# Fitting a nanobody to a charged helical face of an ArsR regulator

The chemical problem here is a small nonpolar patch among long, flexible, positively charged side chains. A binder has to cover the patch without stripping water from nearby charges and leaving them unpaired. The target is an ArsR family transcriptional regulator from Roseibium aggregatum, possibly just one domain of it, and the binder is a nanobody. All structures and binding effects below are computed predictions, not measurements.

Target sequence: MDHPADHIFRTLADPTRRRLFEHLCIEGEQTVVALTKRAGVSQPAVSKHLAILKKCGLVSGQIAGRETRYSAQTKALVPLVDWTRRMSGFWESKLDSLEDLLGKMDQ

Starting nanobody: QVQLAETGGGLVQPGGARTLSCAASESLSDIVFMGWYRQAPGKPRELVAEILDEDDIKYGDSLKGRFTISRDNAANTVNLQMNNLAPEDTALYYCNAELFGVDADYEYWGQGTQVTVSS

Predicted structure:
Amino acid sequence: MDHPADHIFRTLADPTRRRLFEHLCIEGEQTVVALTKRAGVSQPAVSKHLAILKKCGLVSGQIAGRETRYSAQTKALVPLVDWTRRMSGFWESKLDSLEDLLGKMDQ
Amino acid sequence: QVQLAETGGGLVQPGGARTLSCAASESLSDIVFMGWYRQAPGKPRELVAEILDEDDIKYGDSLKGRFTISRDNAANTVNLQMNNLAPEDTALYYCNAELFGVDADYEYWGQGTQVTVSS
């Protein structure tokens, strides 16, 4: 069974894909050429990274004339956000248990 | 280990058609590009077609729309429909699977299937 967040984790594990997604979130719709200026990798590599981001649903592409303009689809992050919130709650429960243990050790 | 098995090669008449099929021995990650490369004797290996999914397909420059790649993730296969074959298309055709990105890029190659277009 594929957990919904698994695709997101795999896709964003790559630092270049993560930075490309962040740039789209912060700066809005961009072309491959514009993204390549800050990517630190070749334009063909940027194009492959964008294809993977699109397959995961994290970006969408719109054809505008001779080029494609890419946008972040931040609602696709919901499974990751949900996972993170569940783990944070679990961790806080573990911290509360440790505090209780440390308090008992003062006896 | 992933194994790629090509089928569909053989001898074909000029103007004929062929479908090559490549089966992966197991399910591949959804960020794996699959494709076909070919190598004629004395020439470098060249891209024929590469596919991530229906929306992300790339073809080699010299094919002039004669070839069509498709991928069936449920069957772990990639197919290459070749039409209007000419002697220049005679080559050993290799199936390829490539994981792109942070996990040190890995590639799997098939053993190749020969397509021979009679002159």

Numbering runs sequentially along each chain, with no antibody scheme. Replacements always refer to the binder. Each round modifies the best design so far, called the reference, and is compared with it.

## The loops over the nonpolar patch

Round 1. The modeled complex suggests that D30N/F100L/V102F loosens binding greatly. In the starting design, D30 in CDR1 hydrogen-bonds to target H7. In CDR3, F100 lies against target A45, K48, H49 and I52, and V102 against target A13 and D14. The variant cannot be placed reliably, so there are no new contacts to read and no single replacement to blame.

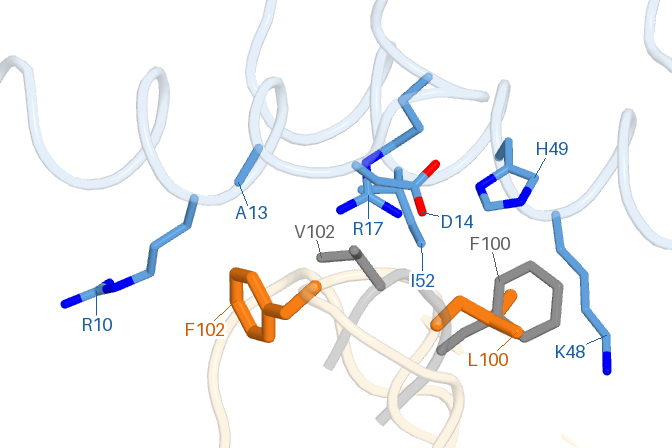
F100L and V102F near target R10, D14, R17 and I52, with old side chains gray, new ones orange and target residues blue. These views use one predicted model apiece and draw its polar contacts as dashes; the text goes by what most predictions agree on, which may be fewer bonds.

Round 2. Versus the reference, S29E/F33I/L52S/G101S is predicted to bind far worse. F33 in CDR1 covers target K48 and I52, and L52 in CDR2 covers target A51, I52 and K55, while S29 and G101 only graze the surface. No dependable complex emerges. Shrinking both hydrophobic residues plausibly uncovers the patch, though the other replacements may contribute.

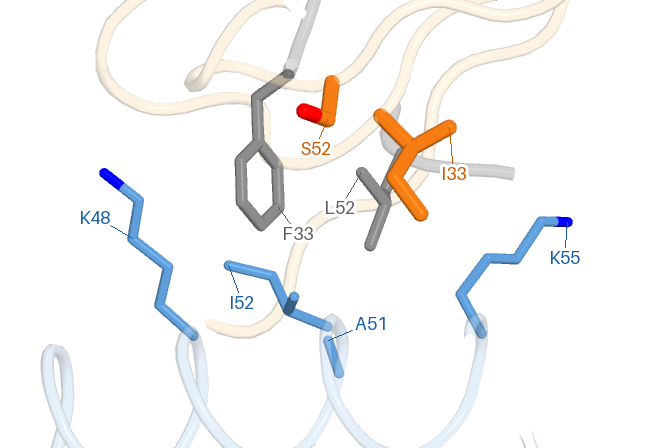
F33I and L52S beside target K48, A51, I52 and K55.

Round 3. The S29D/I31V/K58R/F100L variant is judged better in predicted binding and becomes the reference. The nanobody shifts its pose. L100 rests on target R10 and T11, away from where F100 sat, and R58 in CDR2 reaches target K48, whereas K58 had no steady partner. V31 gives up the contacts of I31 with target R10 and I52, and D29 holds nothing consistently.

Elsewhere, binder V32 takes over from binder L52 against target I52, and V102 lets go of target D14. Binder D105 gains a salt bridge to target R17, although it also approaches the like charge of target D14. With so much rearranged, the credit belongs to the set.

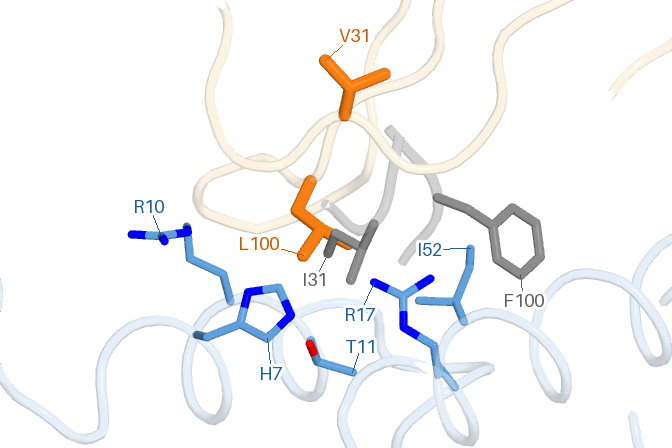
F100L and I31V near target R10, T11, R17 and I52, with the old binder superimposed on the new pose.

## The acidic rim and its neighbors

Round 4. Modeling suggests that D30N/F33L/D56S/D105S weakens binding sharply, leaving no trustworthy pose. In the reference, D30, D56 and D105 form salt bridges with target R10, K54 and R17 respectively, and F33 spans target K48, A51 and I52. Neutralizing those acids while removing the ring may cost both electrostatic attraction and surface fit.

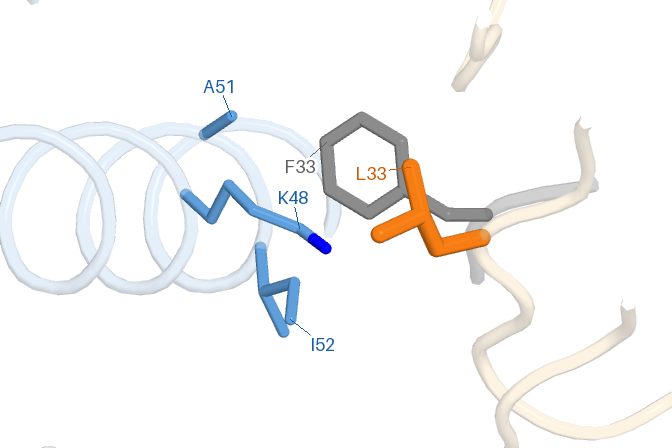
F33L beside target K48, A51 and I52, overlaid on the earlier pose.

Round 5. Against the reference, D29F/D56N/V102Y/D103S is expected to bind much worse, and its position on the target is unresolved. D29 has no lasting contact, and V102 and D103 only brush the region around target A13. The clearest suspect is D56N in CDR2, since an amide keeps the shape of aspartate but lacks the charge that pairs with target K54.

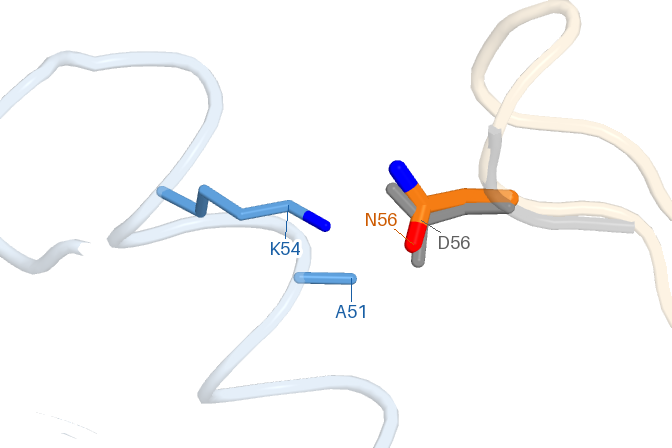
D56N beside target A51 and K54, overlaid on the earlier pose.

Round 6. For V32R/D56Y/D105S, computed binding comes out far worse. V32 normally sits against target I52, so arginine would bring positive charge to a nonpolar spot on an already basic face. The acids paired with target K54 and R17 go too. Any of these could explain why the variant finds no credible placement.

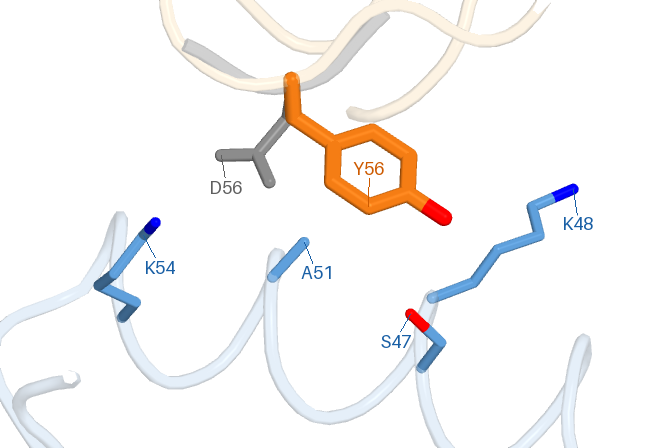
D56Y near target S47, K48, A51 and K54, overlaid on the earlier pose.

Round 7. The modeled complex suggests that D30N alone tightens binding, and it is carried forward. D30 both leans on target R10 and forms a salt bridge with it, while N30 keeps only the close contact. The contacts do not explain why losing an ion pair helps, though a neutral amide may be cheaper to desolvate. This replacement was also part of rounds 1 and 4, which shows how little a failed combination says about each member.

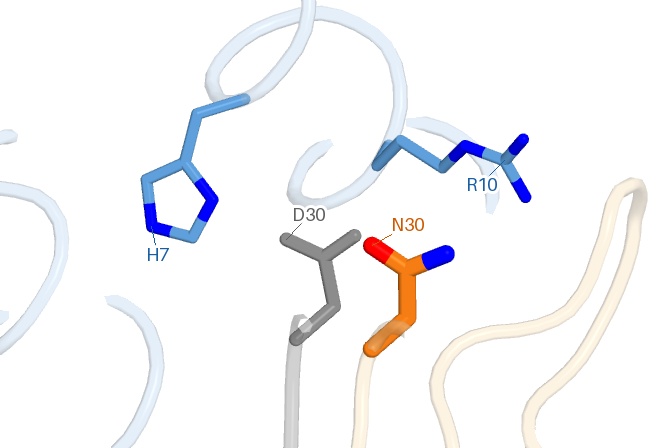
D30N beside target H7 and R10.

## Around target K48 and the edge of CDR3

Round 8. Versus the reference, E50N/R58Y/V102P/D103T is predicted to bind worse. E50 in CDR2 forms a salt bridge with target K48, which N50 merely skims. R58 lies along target S47 and K48 and hydrogen-bonds to the serine's side chain and backbone, whereas Y58 only grazes target S47 and A51. Positions 102 and 103 remain marginal, and N30 slips off target R10. The weakened polar network around the lysine is a likely cause.

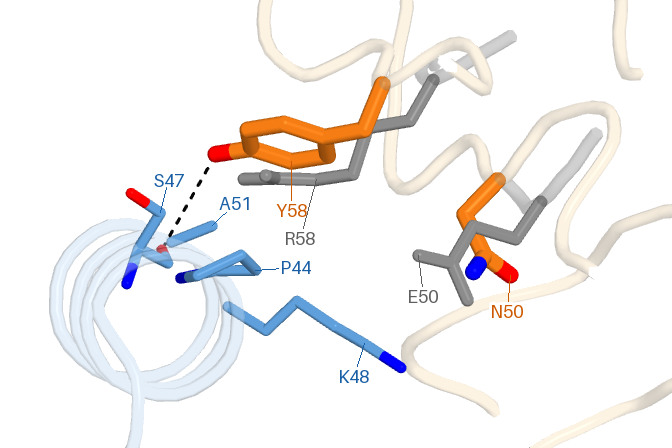
R58Y and E50N near target P44, S47, K48 and A51.

Round 9. The N30F/G101T/D103N/D105N variant is rated far worse in modeled binding and yields no reliable complex. It puts a large ring where N30 meets target R10, and a branched side chain at G101, which may restrict CDR3. D105N would relieve repulsion from target D14 but also give up the salt bridge to target R17. These effects cannot be separated.

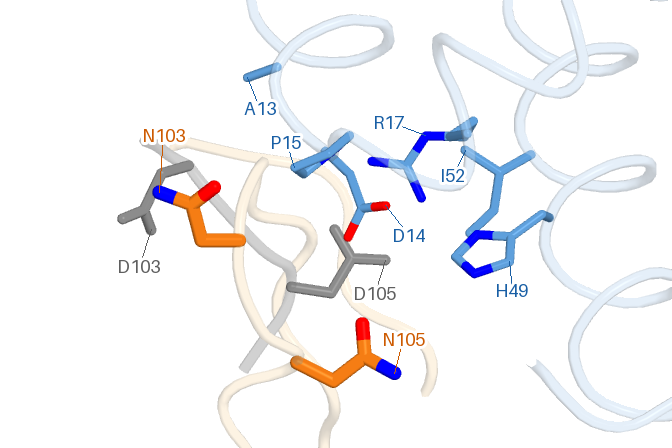
D105N and D103N near target A13, D14, P15 and R17, overlaid on the earlier pose.

Round 10. The prediction for L52Y/R58D/E98Y is much looser binding, with no settled pose. L52 fits against target A51 and K55, where tyrosine may be too bulky. R58D reverses the charge and shortens the side chain that reached target S47. E98Y, in CDR3, removes a salt bridge to target K48.

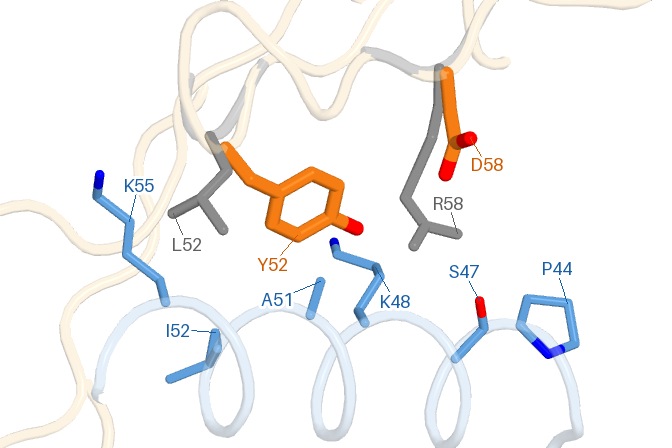
R58D and L52Y near target S47, K48, A51 and K55, overlaid on the earlier pose.

Round 11. Compared with the reference, E98L is expected to bind far worse. This single replacement removes a carboxylate paired with target K48, and the nanobody no longer docks convincingly. Leucine cannot compensate the lysine's charge, and neither could tyrosine in round 10. The inference is that binder E50 is not enough by itself to satisfy this lysine.

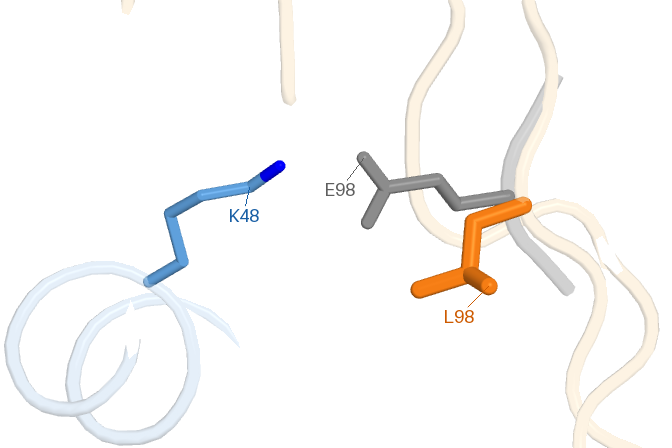
E98L beside target K48, overlaid on the earlier pose.

Round 12. The V31I/D56N/D103S variant is judged far worse in predicted binding, again without a dependable pose. V31 has no regular partner, and D103 only skirts target A13, D14 and P15. As in round 5, losing the salt bridge from D56 to target K54 is the natural suspect, but D103S is present both times, so the case stays open.

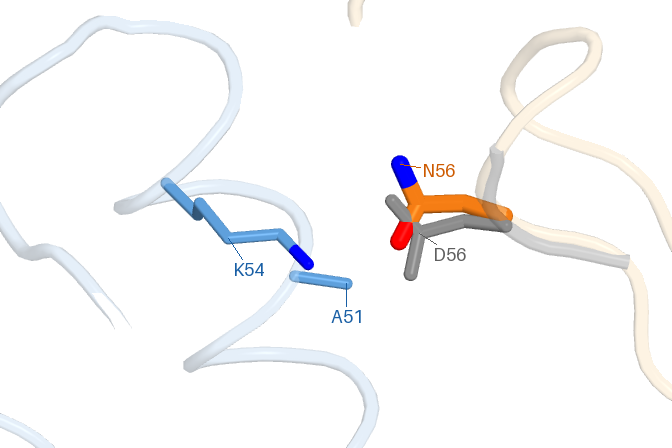
D56N with target A51 and K54, overlaid on the earlier pose.

## The target's N-terminal helix and the central contacts

Round 13. The modeled complex suggests that V102F alone loosens binding. Valine hardly reaches target R10 and A13, whereas phenylalanine settles against target D6, F9 and R10. Across the interface, however, R58 loses its side-chain hydrogen bond and close contact with target S47, and E50 fits less snugly against target K48. In this loop context, accommodating the ring seems to cost more than it gains.

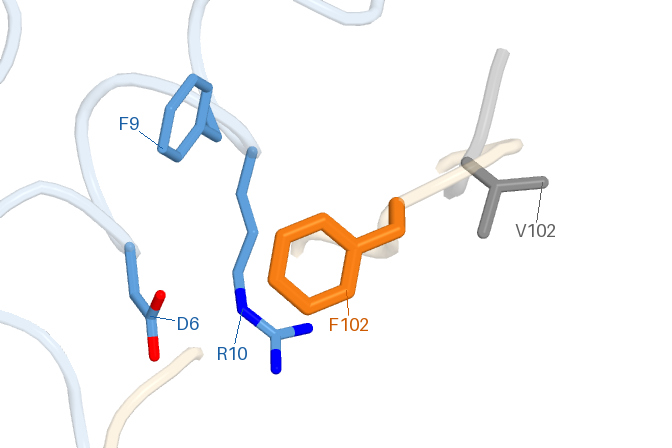
V102F beside target D6, F9 and R10.

Round 14. Versus the reference, E50D/L52F/L100T/D105L is predicted to bind far worse and cannot be positioned with confidence. Aspartate keeps the charge of E50 but may fall short of target K48. Phenylalanine may crowd target A51 and K55, threonine offers target R10 less nonpolar surface than L100, and leucine cannot pair with target R17. None of these explanations is tested separately.

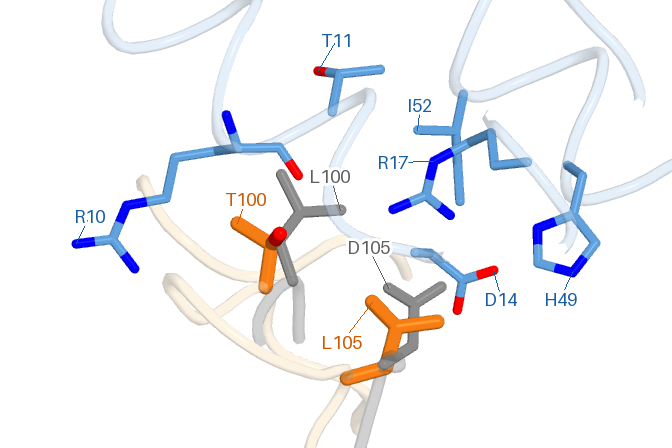
D105L and L100T near target R10, T11, D14 and R17, overlaid on the earlier pose.

Round 15. For N30I/F33Y/D103E, computed binding is judged much worse. I30 still rests on target R10, and E103 loses the faint contacts of D103. Y33 keeps target K48 and I52 but loses target A51, and the salt bridge from binder D56 to target K54 breaks. The added hydroxyl may disturb a close fit over the patch.

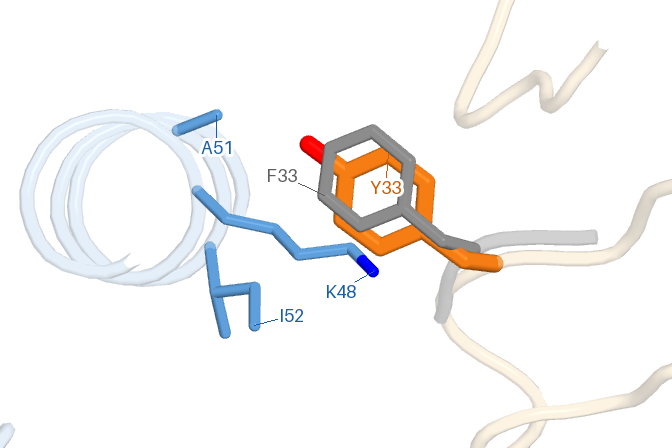
F33Y beside target K48, A51 and I52.

Round 16. Modeling suggests that N30D/V31F/L99S/L100F weakens binding greatly, and no reliable pose remains. N30D undoes the gain of round 7, and L100F restores a bulkier side chain where leucine now meets target R10. V31 and L99 have no steady target contacts, so any effect from them might come through loop shape or new clashes.

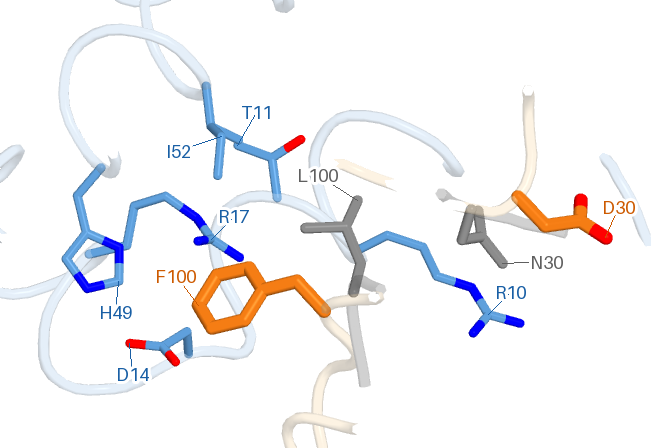
L100F and N30D near target R10, T11, R17 and I52, overlaid on the earlier pose.

Round 17. Versus the reference, L99V/V102F/A104G is predicted to bind better, and it takes over as the reference. F102 meets target D6, F9 and R10, just as in round 13. V99, like L99, stays off the target, and G104 grazes target A13 where A104 grazed target D14.

Since V102F alone scored worse, L99V, A104G or both must make the difference. Their own contacts do not explain it. Perhaps the smaller residues let CDR3 seat the ring with less strain.

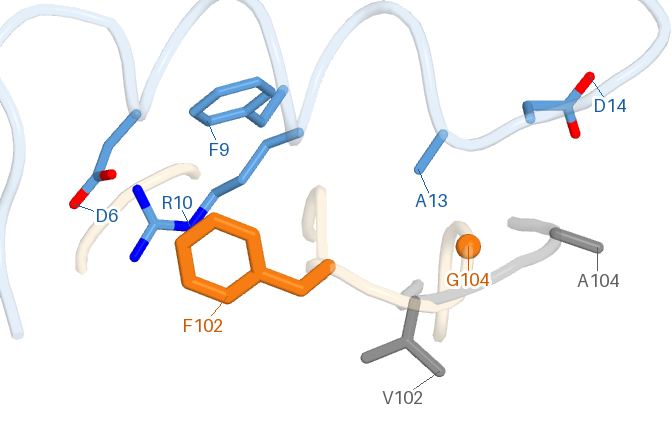
V102F and A104G near target D6, F9, R10, A13 and D14.

Round 18. The F33Y/L52I/D103N variant is rated far worse in predicted binding. Binder I52 keeps the leucine's contacts with target A51 and K55, and N103 loses only a slight touch on target A13. Y33 retains target K48 but loses target A51 and I52. Together with round 15, this suggests that the patch tolerates a hydroxyl poorly, though F33Y is never tested alone.

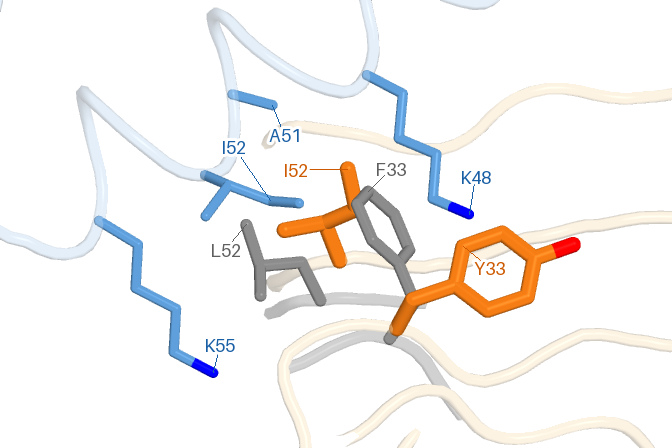
L52I and F33Y beside target K48, A51, I52 and K55.

Round 19. The modeled complex suggests that E50S loosens binding greatly. Glutamate forms a salt bridge with target K48, while the short, neutral serine makes no lasting contact. The position appears to need both charge and reach, which also fits the asparagine of round 8 and the aspartate of round 14.

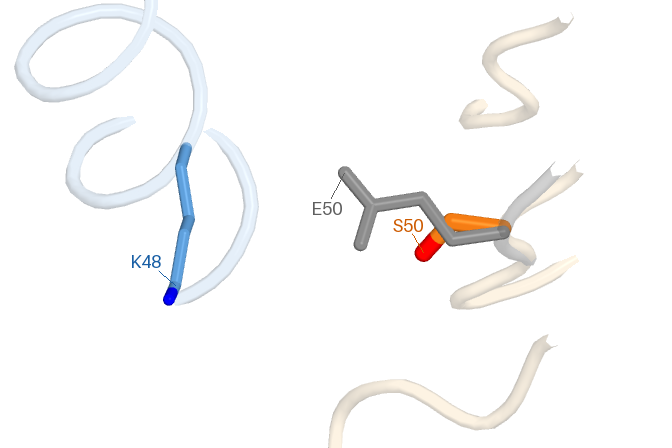
E50S beside target K48.

## What this target wants from a binder

The best design overall comes from round 17 and carries S29D/D30N/I31V/K58R/L99V/F100L/V102F/A104G. Its modeled interface is confident, and it is predicted to bind far better than the starting nanobody.

Final sequence: QVQLAETGGGLVQPGGARTLSCAASESLDNVVFMGWYRQAPGKPRELVAEILDEDDIRYGDSLKGRFTISRDNAANTVNLQMNNLAPEDTALYYCNAEVLGFDGDYEYWGQGTQVTVSS

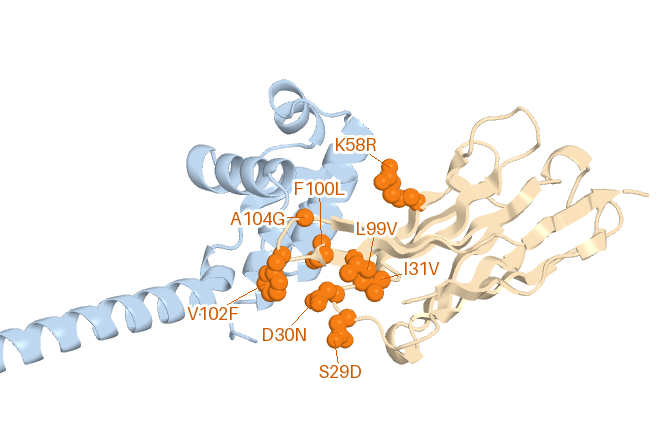
The whole final complex, with the target pale blue, the binder pale orange and side chains that differ from the start as orange spheres.

The predictions most clearly favor glutamates at both binder positions 50 and 98, paired with target K48, since replacing either one alone is very costly. They also favor keeping binder D56 opposite target K54 and binder D105 opposite target R17, though that evidence comes from combined replacements. Binder D53 pairs with target K55 but is never varied, and binder R58 lies alongside target K48.

Over target A51 and I52, the models prefer the nonpolar binder residues V32, F33 and L52. Along target R10, they favor a neutral asparagine at binder position 30 and leucine at 100. Phenylalanine at 102 adds contact with target D6, F9 and R10, but improves predicted binding only in the company of V99 and G104.

The changes to avoid, on these predictions, are stripping the acids that face the target's lysines, adding polar groups over the central patch, and enlarging a loop residue without considering its neighbors. An extra contact does not guarantee a gain, and even a salt bridge can be worth giving up, as at binder position 30.